# Reading an antibody interface with a MucBP domain

The target is a MucBP domain-containing protein from Bacilli, possibly just one domain of it. Its site combines strands and loops, offering nonpolar side chains, exposed backbone and charged groups.

Target sequence: PVTVKYQDSEGNQLAEPTVLSGKVGLPYASEAKEIPGWYVVETPDNASGIFSEEAQEVVYVYERSDAAPVTVKYQDSEG

Starting antibody Fv: VH: QVQLVQSGAEVKKPGASVKVSCKASGYTSTSYLINWVRQAPGQGLEWMGWILLNNGLTDYAQKVQGRVTMTADTSTSTAYMDLRSLRSDDTAVYYCARTPPGSSPGQMYVWGQGTTVTVSS VL: DIVMTQTPLSLSVTPGQPASISCKSSQSLLLDDGINFLYWYLQKPGQPPQLLIYEASNRASGVPDRFSGSGSGTDFTLKISRVEAEDVGIYYCMQGVDTPPTFGQGTKVEIK

Backbone model:
């Protein structure tokens, strides 16, 4: 089987894993889940591929959208 | 919505080649499976092969192994099937069909309209 | 190759009556995780096939609930509880457990 995991950079689970099943040699494809407040920073090289004899993990890594404080100047074209 | 649009009908002579295109629209992801399935006149469905779009991995039916090449251009979201050394029994409607990510391989949710290839002398 | 055998090959149904199509595989389609890799497709006249049922018993999105699939291992059934005029076409079962994926011969459903 292929287990697709959705984690932060520390390995904490952000969503329920997706388990893909198939015989050795059949194809699989995965995609990141949309998780409110988080965005994908790492798409794994094995996001798609072929089922193997050993269990496989596909890990999407996310970071939180609440970024560190940012100084913003408003610029309005209406002057 | 999500659609697969295939290239137009082809008439070929035995020994020639045909290249059928299958363009996906309505998608932003390239992580999916394209199957090629053909149907001879009055006959059932026959799987020909699949391609994983994002990495180009393929597998082909034994009956066409050595005569078929399946490719993909992710920049245009287009899959291609090139069938060479055509024979009269290659006369069929050729379909491309998409299996979305996360689905089992047989979940071909979206099918192209079909491309008729006629091989006659 | 896994051989898929459908019965009957042709079915003429009075509108509003049920229909049942059998599909048998030459090998088990059941994996260790309990999933049967059996799929049902409908090809309406002049159209490409459309997915009806995936993994033996799950209806594809947009498929009316009068369609149901059942079975496990090597014996599978598609049922239409009340056949409507729009259900006319050729029904195919397909296995996706092993390469090459293979289809049954098809069952033509007509309204009489």
């Amino acid at each position: 089987p292929v287990t697709v995991k959705y984690q932060d950079s520390e390995g904490n689970q952000l969503a329920e894993p997706t388990v893909l099943s198939g015989k050795v040699g059949l194809p699989y494809a995965s995609e990141a889940k949309e998780i409110p407040g988080w965005y994908v920073v790492e798409t794994p090289d094995n996001a798609s591929g072929i089922f193997s004899e050993e269990a496989q993990e596909v890990v999407y890594v996310y970071e939180r959208s609440d970024a560190a404080p940012v100084t913003v100047k408003y610029q309005d074209s209406e002057g | 919505q999500v659609q697969l649009v295939q290239s137009g009908a082809e008439v070929k002579k035995p020994g020639a080649s045909v290249k059928v295109s299958c363009k996906a629209s309505g998608y932003t992801s390239t992580s999916y499976l394209i199957n090629w399935v053909r149907q001879a006149p009055g006959q059932g469905l026959e799987w020909m092969g699949w391609i994983l779009l994002n990495n180009g991995l393929t597998d082909y039916a034994q009956k066409v192994q050595g005569r078929v090449t399946m490719t993909a251009d992710t920049s245009t979201s287009t899959a291609y099937m090139d069938l060479r050394s055509l024979r009269s029994d290659d006369t069929a409607v050729y379909y491309c069909a998409r299996t979305p990510p996360g689905s089992s391989p047989g979940q071909m949710y979206v099918w192209g309209q079909g491309t008729t290839v006629t091989v006659s002398s | 190759d896994i051989v898929m055998t459908q019965t009957p090959l042709s079915l003429s149904v009075t509108p509003g009556q049920p229909a049942s199509i059998s599909c048998k595989s030459s090998q088990s389609l059941l994996l260790d995780d309990g999933i049967n890799f059996l799929y049902w497709y409908l090809q309406k006249p002049g159209q490409p096939p459309q997915l009806l049922i995936y993994e033996a018993s799950n209806r594809a999105s947009g498929v009316p609930d009068r369609f149901s699939g059942s079975g496990s291992g090597t014996d599978f059934t598609l049922k239409i509880s009340r056949v409507e005029a729009e259900d006319v076409g050729i029904y195919y079962c397909m296995q996706g457990v092993d390469t090459p994926p293979t289809f049954g011969q098809g069952t033509k459903v007509e309204i009489k």

All structures and outcomes here come from computation, and none reflects a measured affinity. Numbering is sequential along each chain. Antibody residues are marked heavy or light; all others belong to the target. Each variant is built on and compared with the incumbent, the best design so far.

## Variant 1

Problem: Heavy Asn55 hydrogen-bonds to Ser48, and heavy Pro101 rests against Ala29, Ser30 and Glu31. What follows from heavy p.Asn55His + heavy p.Pro101Leu?

Solution: Predicted affinity is lower. Histidine bonds to the Ser48 backbone, but leucine only grazes Glu31, and heavy Ser31 and heavy Asn54 lose hydrogen bonds. Proline's rigidity may help position CDR-H3.

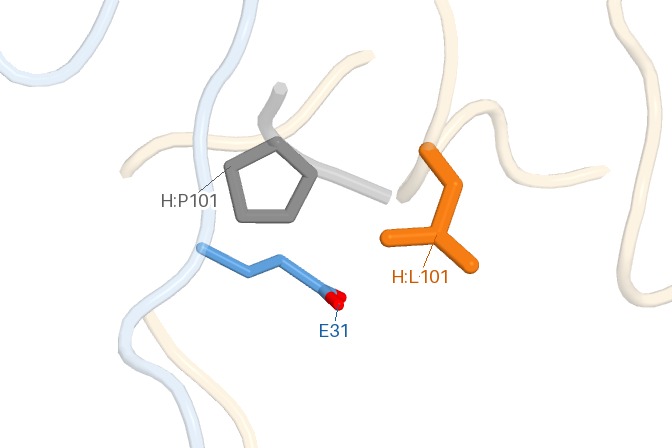
Heavy p.Pro101Leu near Glu31, with the old binder overlaid on the new pose, the old side chain gray, the new orange and the target blue. The close-ups each come from a single predicted structure, whose polar contacts are dashed; the description keeps to bonds found in a majority of the models.

## Variant 2

Problem: Heavy Tyr32 brushes Ala29, while heavy Leu33 lies against Pro27. How does heavy p.Tyr32Phe + heavy p.Leu33Tyr fare?

Solution: It underperforms in silico. Both positions keep their contacts, but heavy Pro105 shifts from Pro27 to Leu26, and hydrogen bonds rearrange elsewhere. No clear cause emerges.

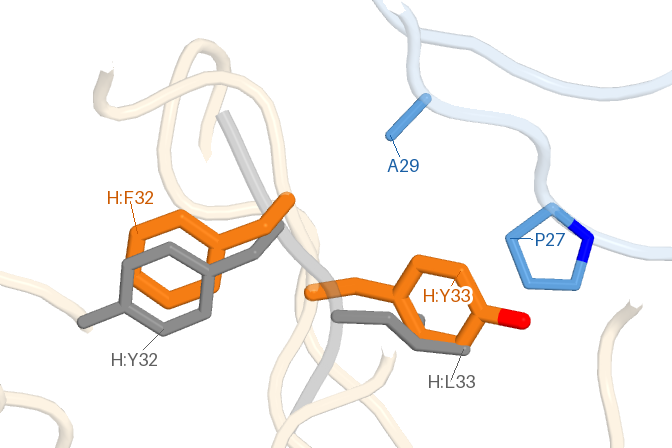
Heavy p.Tyr32Phe + heavy p.Leu33Tyr beside Pro27 and Ala29.

## Variant 3

Problem: Heavy Pro101 spans Ala29 to Glu31, and light Val97 skims Lys23 and Leu26. What does heavy p.Pro101Thr + light p.Val97Asp do?

Solution: The pair is computed to be unfavorable. Aspartate forms a salt bridge with Lys23, but threonine keeps only Glu31, and heavy Leu52 leaves Pro27 and Ser48. Lost packing may outweigh the new charge pair.

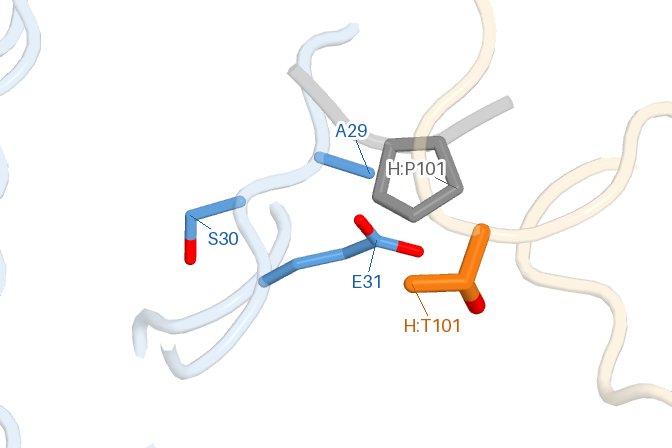
Heavy p.Pro101Thr with Ala29, Ser30 and Glu31.

## Variant 4

Problem: Heavy Asn54 hydrogen-bonds to Ser48, and heavy Gly102 pairs backbone to backbone with Ala29. What about heavy p.Asn54Asp + heavy p.Gly102Asn?

Solution: Predicted affinity is higher, and both replacements carry forward. The existing bonds survive, while the new asparagine meets Thr18 and Ser30 and hydrogen-bonds to the Glu31 backbone. Filling space beside the strand plausibly helps, though the aspartate may also contribute.

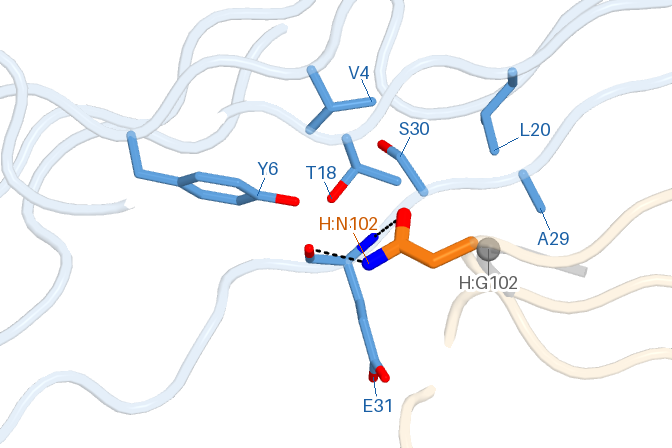
Heavy p.Gly102Asn among Thr18, Ala29, Ser30 and Glu31.

## Variant 5

Problem: Light Leu31 contacts Gly22 and Lys23, light Asp98 forms a salt bridge with Lys23, and light Thr99 grazes Leu26. What comes of light p.Leu31Lys + light p.Asp98Ser + light p.Thr99Leu?

Solution: The set is predicted to be damaging. The new lysine keeps the old contacts and leucine settles against Leu26, but the salt bridge disappears. A more positive surface probably suits Lys23 poorly.

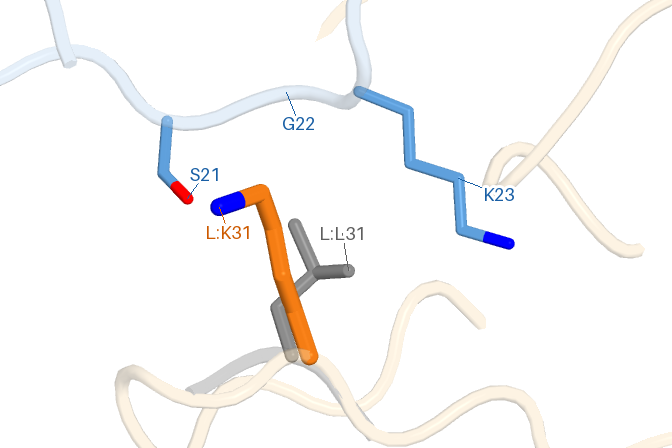
Light p.Leu31Lys beside Ser21, Gly22 and Lys23.

## Variant 6

Problem: Heavy Ser31 bonds to the Ser30 backbone, heavy Pro100 has no lasting contact, and light Leu31 covers Gly22 and Lys23. How does heavy p.Ser31Ala + heavy p.Pro100Lys + light p.Leu31Asp compare?

Solution: It outperforms in silico and becomes the incumbent. Alanine and aspartate only skim the target, and lysine makes no stable contact. Heavy Pro105 gains Leu26 and light Phe37 gains Gly22, but other interactions vanish, so the contacts leave the result unexplained.

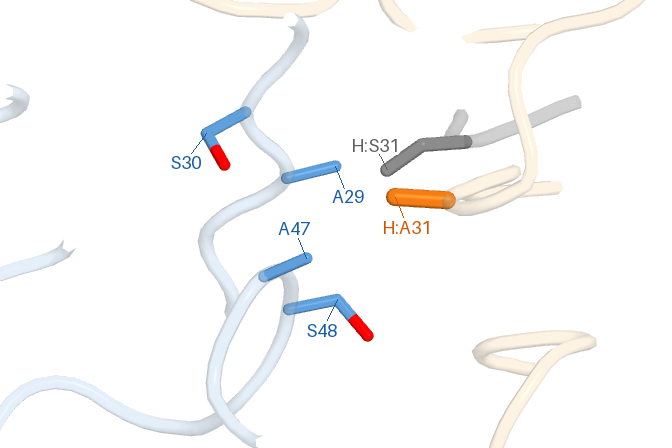
Heavy p.Ser31Ala near Ala29, Ser30 and Ala47.

## Variant 7

Problem: Heavy Asn102 now hydrogen-bonds to Tyr6 alongside its earlier contacts, and light Phe37 lies on Gly22. What happens with heavy p.Asn102Gln + light p.Phe37His?

Solution: Predicted affinity drops. Glutamine keeps the hydrogen bonds but trades packing against Thr18 for Glu31, while histidine leaves Gly22. Either loss could matter.

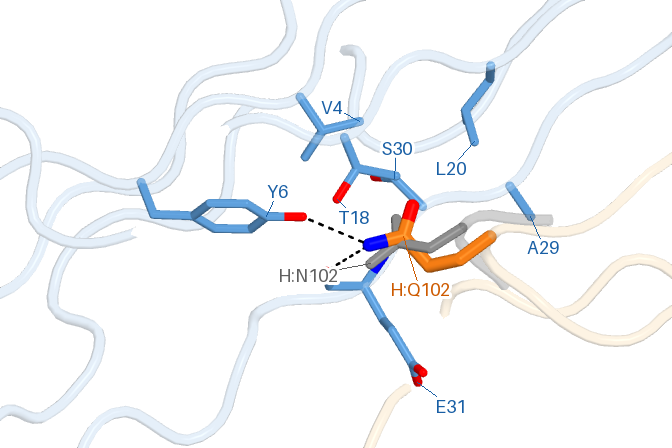
Heavy p.Asn102Gln among Tyr6, Thr18, Ser30 and Glu31.

## Variant 8

Problem: Heavy Leu33 touches Pro27, and heavy Asn102 nestles against Thr18 and Ser30. Where does heavy p.Leu33Met + heavy p.Asn102Trp lead?

Solution: Predicted affinity is far lower. Methionine retains Pro27, and tryptophan keeps the hydrogen bonds while adding packing against Glu31 and Lys33. The contacts do not explain the fall, though strain from the bulky ring is conceivable.

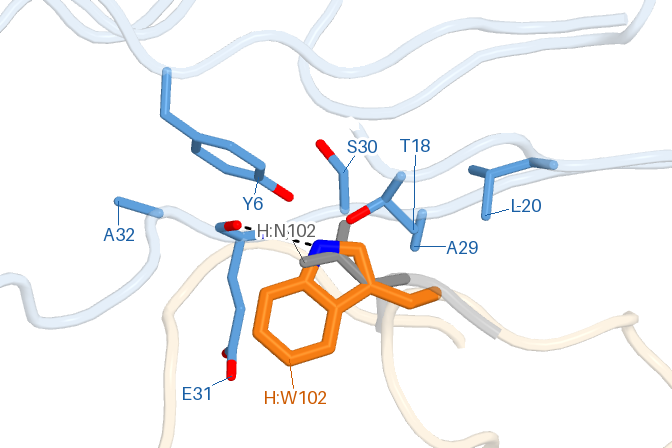
Heavy p.Asn102Trp with Tyr6, Thr18, Ser30 and Glu31.

## Variant 9

Problem: Heavy Leu52 covers Pro27, Ser48 and Gly49, heavy Leu57 meets Ile50, and light Asp98 pairs with Lys23. What results from heavy p.Leu52His + heavy p.Leu57Arg + light p.Asp98Thr?

Solution: The combination is computed to be unfavorable. Histidine adds hydrogen bonds to the Tyr28 and Gly49 backbones, but arginine scarcely reaches Ile50 and the salt bridge goes. Those losses may dominate.

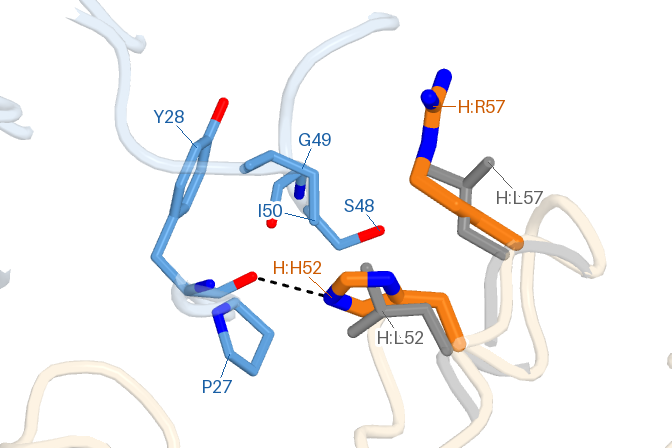
Heavy p.Leu52His + heavy p.Leu57Arg near Pro27, Tyr28, Gly49 and Ile50.

## Variant 10

Problem: Heavy Ser103 grazes Leu20, as light Val97 does Lys23 and Leu26. What is the effect of heavy p.Ser103Gly + light p.Val97Tyr?

Solution: The pair is predicted to be advantageous, and both replacements join the incumbent. The contacts remain faint and offer no explanation. Glycine might ease the CDR-H3 turn, or tyrosine might support neighboring loops.

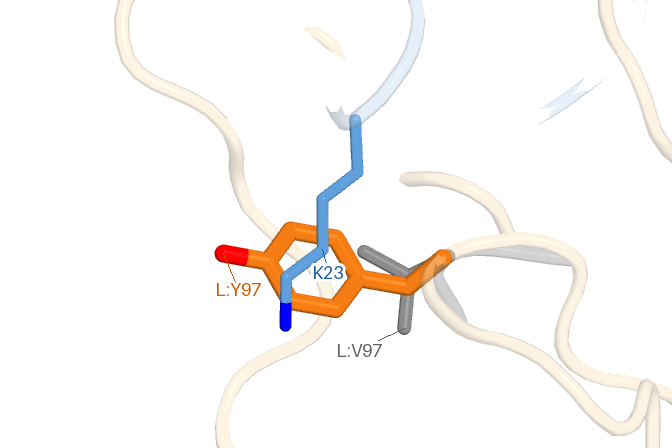
Light p.Val97Tyr beside Lys23.

## Variant 11

Problem: Heavy Thr58 has no regular target partner, light Phe37 rests on Ser21 and Gly22, and light Thr99 brushes Leu26. What about heavy p.Thr58Ser + light p.Phe37Tyr + light p.Thr99Ser?

Solution: Predicted affinity is about the same, so the incumbent stays. The serines change little, while tyrosine exchanges packing for a hydrogen bond to the Ser21 backbone, perhaps an even trade.

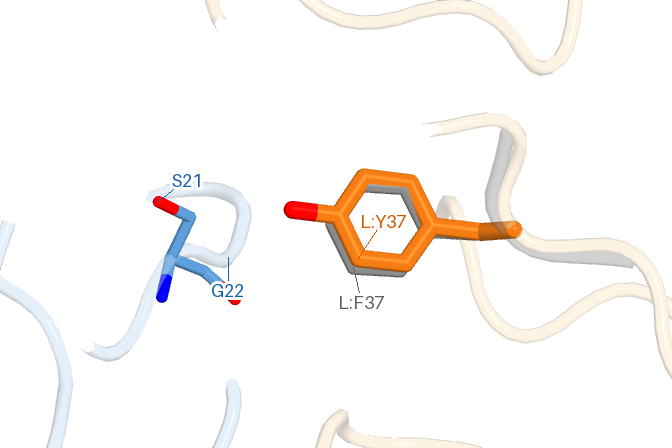
Light p.Phe37Tyr with Ser21 and Gly22.

## Variant 12

Problem: Heavy Leu52 contacts Pro27, Ser48 and Gly49, light Phe37 meets Ser21 and Gly22, and light Tyr97 skims Lys23 and Leu26. How does heavy p.Leu52His + light p.Phe37Tyr + light p.Tyr97Ala fare?

Solution: This variant underperforms in silico. Histidine and the new tyrosine bond to target backbone, but histidine loses Pro27, and alanine remains peripheral. The added bonds may not repay lost packing or the removed ring.

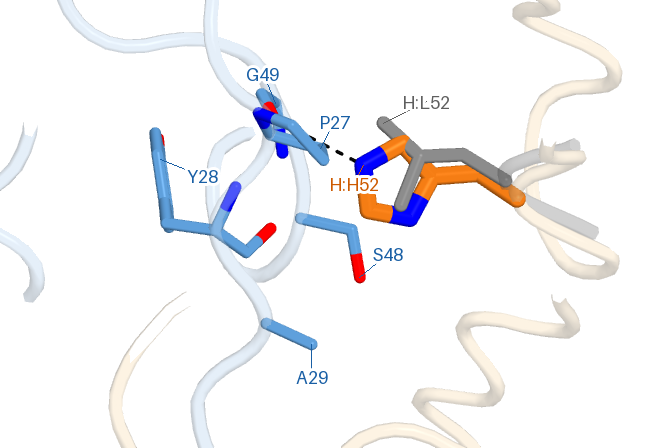
Heavy p.Leu52His among Pro27, Tyr28, Ser48 and Gly49.

## Variant 13

Problem: Heavy Pro105 touches Leu26, light Asp33 hydrogen-bonds to Ser21, and light Phe37 covers Ser21 and Gly22. What follows from heavy p.Pro105Trp + light p.Asp33His + light p.Phe37Thr?

Solution: The set is predicted to be tolerated, roughly matching the incumbent without displacing it. Tryptophan spans Leu26 and Pro27, histidine meets Pro1 and Ser21, and light Asp31 takes over bonding to Ser21. These gains may offset threonine's withdrawal from the target.

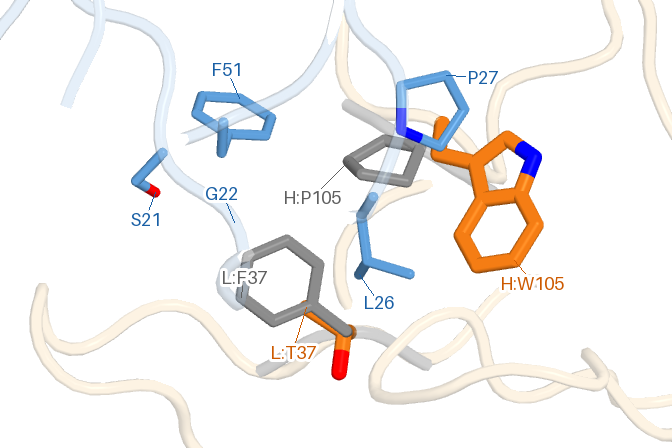
Heavy p.Pro105Trp + light p.Phe37Thr near Ser21, Gly22, Leu26 and Pro27.

## Variant 14

Problem: Heavy Thr30 grazes Thr43, and heavy Asn102 fits against Thr18 and Ser30. What does heavy p.Thr30Pro + heavy p.Asn102Gln do?

Solution: Predicted affinity is lower. Glutamine again preserves the hydrogen bonds and loses Thr18, suggesting that the longer amide fits less well. Proline, which has no lasting contact, could also disturb CDR-H1.

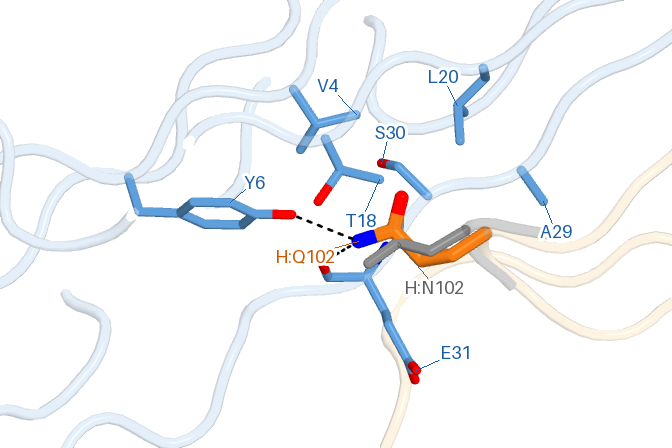
Heavy p.Asn102Gln beside Tyr6, Thr18, Ala29 and Glu31.

## Variant 15

Problem: Heavy Ala31 now sits on Ala47, and heavy Leu52 on Pro27, Ser48 and Gly49. What comes of heavy p.Ala31Val + heavy p.Leu52Trp?

Solution: The pair is computed to be strongly unfavorable. Valine moves to Ala29, while tryptophan adds Ile50 and a bond to the Tyr28 backbone. Contacts alone cannot account for this; the larger side chains may crowd the site.

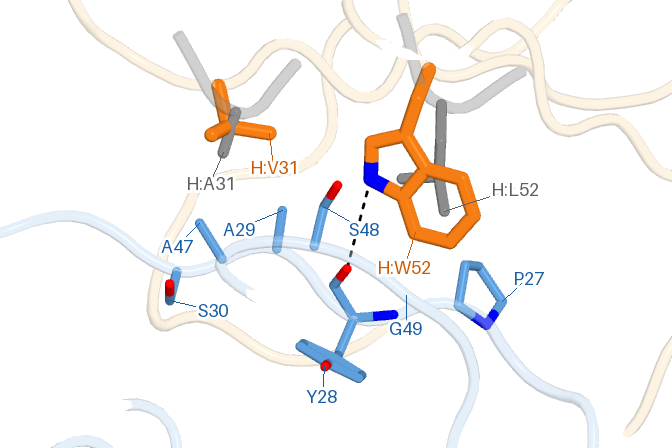
Heavy p.Ala31Val + heavy p.Leu52Trp with Pro27, Tyr28, Ala29 and Ala47.

## Variant 16

Problem: Starting from those same contacts of heavy Ala31 and heavy Leu52, how does heavy p.Ala31Leu + heavy p.Leu52Ser compare?

Solution: It is predicted to be damaging. The new leucine retains Ala47, but serine merely brushes Ser48 and is probably too small to cover Pro27 and Gly49.

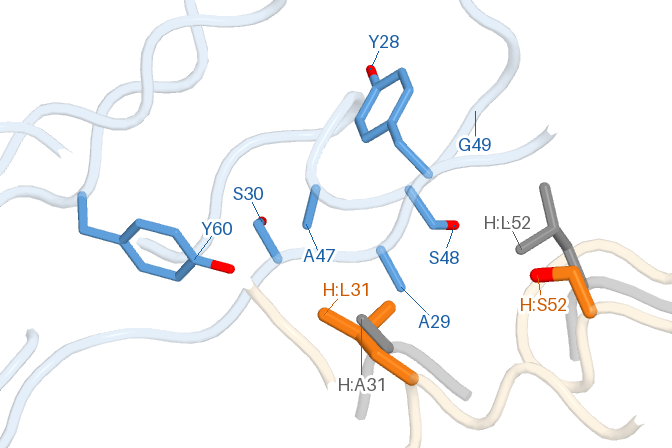
Heavy p.Ala31Leu + heavy p.Leu52Ser near Ala47, Ser48 and Gly49.

## Variant 17

Problem: Light Phe37 lies over Ser21 and Gly22, and light Asp98 pairs with Lys23. What happens with light p.Phe37Leu + light p.Asp98Tyr?

Solution: The variant underperforms in silico. Leucine disengages, and tyrosine touches Lys23 without a salt bridge. The missing charge is the likelier cause, since variant 13 tolerates losing the phenylalanine, though neither replacement is tested alone.

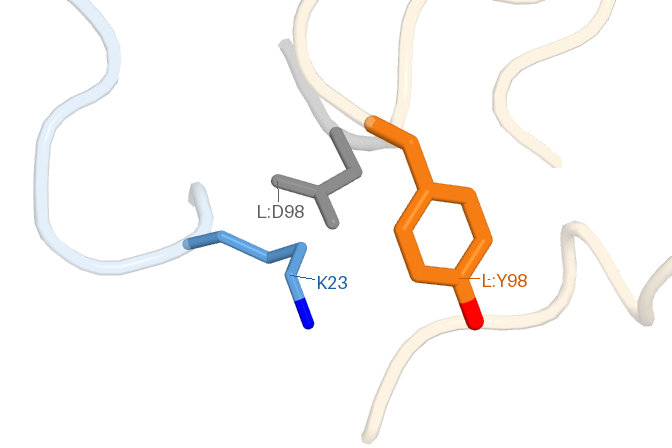
Light p.Asp98Tyr beside Lys23.

## Variant 18

Problem: Heavy Ser29 skims Ser30 and Glu31, heavy Ala31 contacts Ala47, and light Asp31 grazes Ser21. What results from heavy p.Ser29Glu + heavy p.Ala31Asp + light p.Asp31Gly?

Solution: Predicted affinity is essentially unchanged, and the incumbent remains. The new aspartate keeps Ala47, while glutamate and glycine make no stable contact. The faint contacts lost probably contribute little.

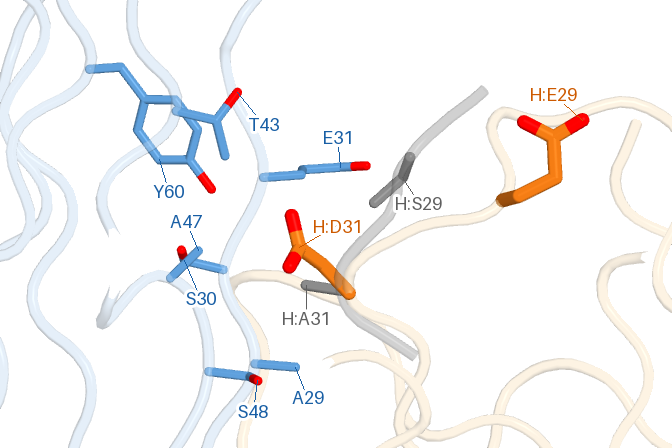
Heavy p.Ser29Glu + heavy p.Ala31Asp near Ser30, Glu31 and Ala47.

## What this target wants

The overall best is variant 10, computed to be far more favorable than the start, with a confidently predicted interface. It carries heavy p.Ser31Ala + p.Asn54Asp + p.Pro100Lys + p.Gly102Asn + p.Ser103Gly, and light p.Leu31Asp + p.Val97Tyr.

Final sequence: VH: QVQLVQSGAEVKKPGASVKVSCKASGYTSTAYLINWVRQAPGQGLEWMGWILLDNGLTDYAQKVQGRVTMTADTSTSTAYMDLRSLRSDDTAVYYCARTKPNGSPGQMYVWGQGTTVTVSS VL: DIVMTQTPLSLSVTPGQPASISCKSSQSLLDDDGINFLYWYLQKPGQPPQLLIYEASNRASGVPDRFSGSGSGTDFTLKISRVEAEDVGIYYCMQGYDTPPTFGQGTKVEIK

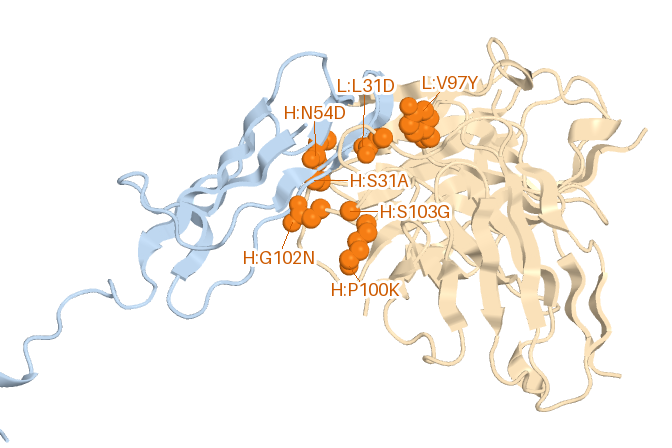
The final complex, with the target pale blue, the antibody pale orange and side chains that differ from the start as orange spheres.

Because replacements always come in groups, preferences at single positions are inferences. The predictions favor a nonpolar center: heavy Leu33, heavy Trp50 and heavy Leu52 around Pro27, heavy Leu57 on Ile50, and heavy Pro105 on Leu26. Beside it, they favor rigid heavy Pro101 and a compact amide, heavy Asn102, which reaches Thr18 while bonding to Tyr6 and the Ala29 and Glu31 backbones. They also favor an acid facing Lys23, since every variant lacking light Asp98 underperforms.

The edge near Ser21, served by light Asp33 and light Phe37, appears more permissive. The predictions argue against replacing heavy Leu52 with serine or histidine, or lengthening heavy Asn102. The steepest predicted losses accompany tryptophan at either position, even though it adds contacts.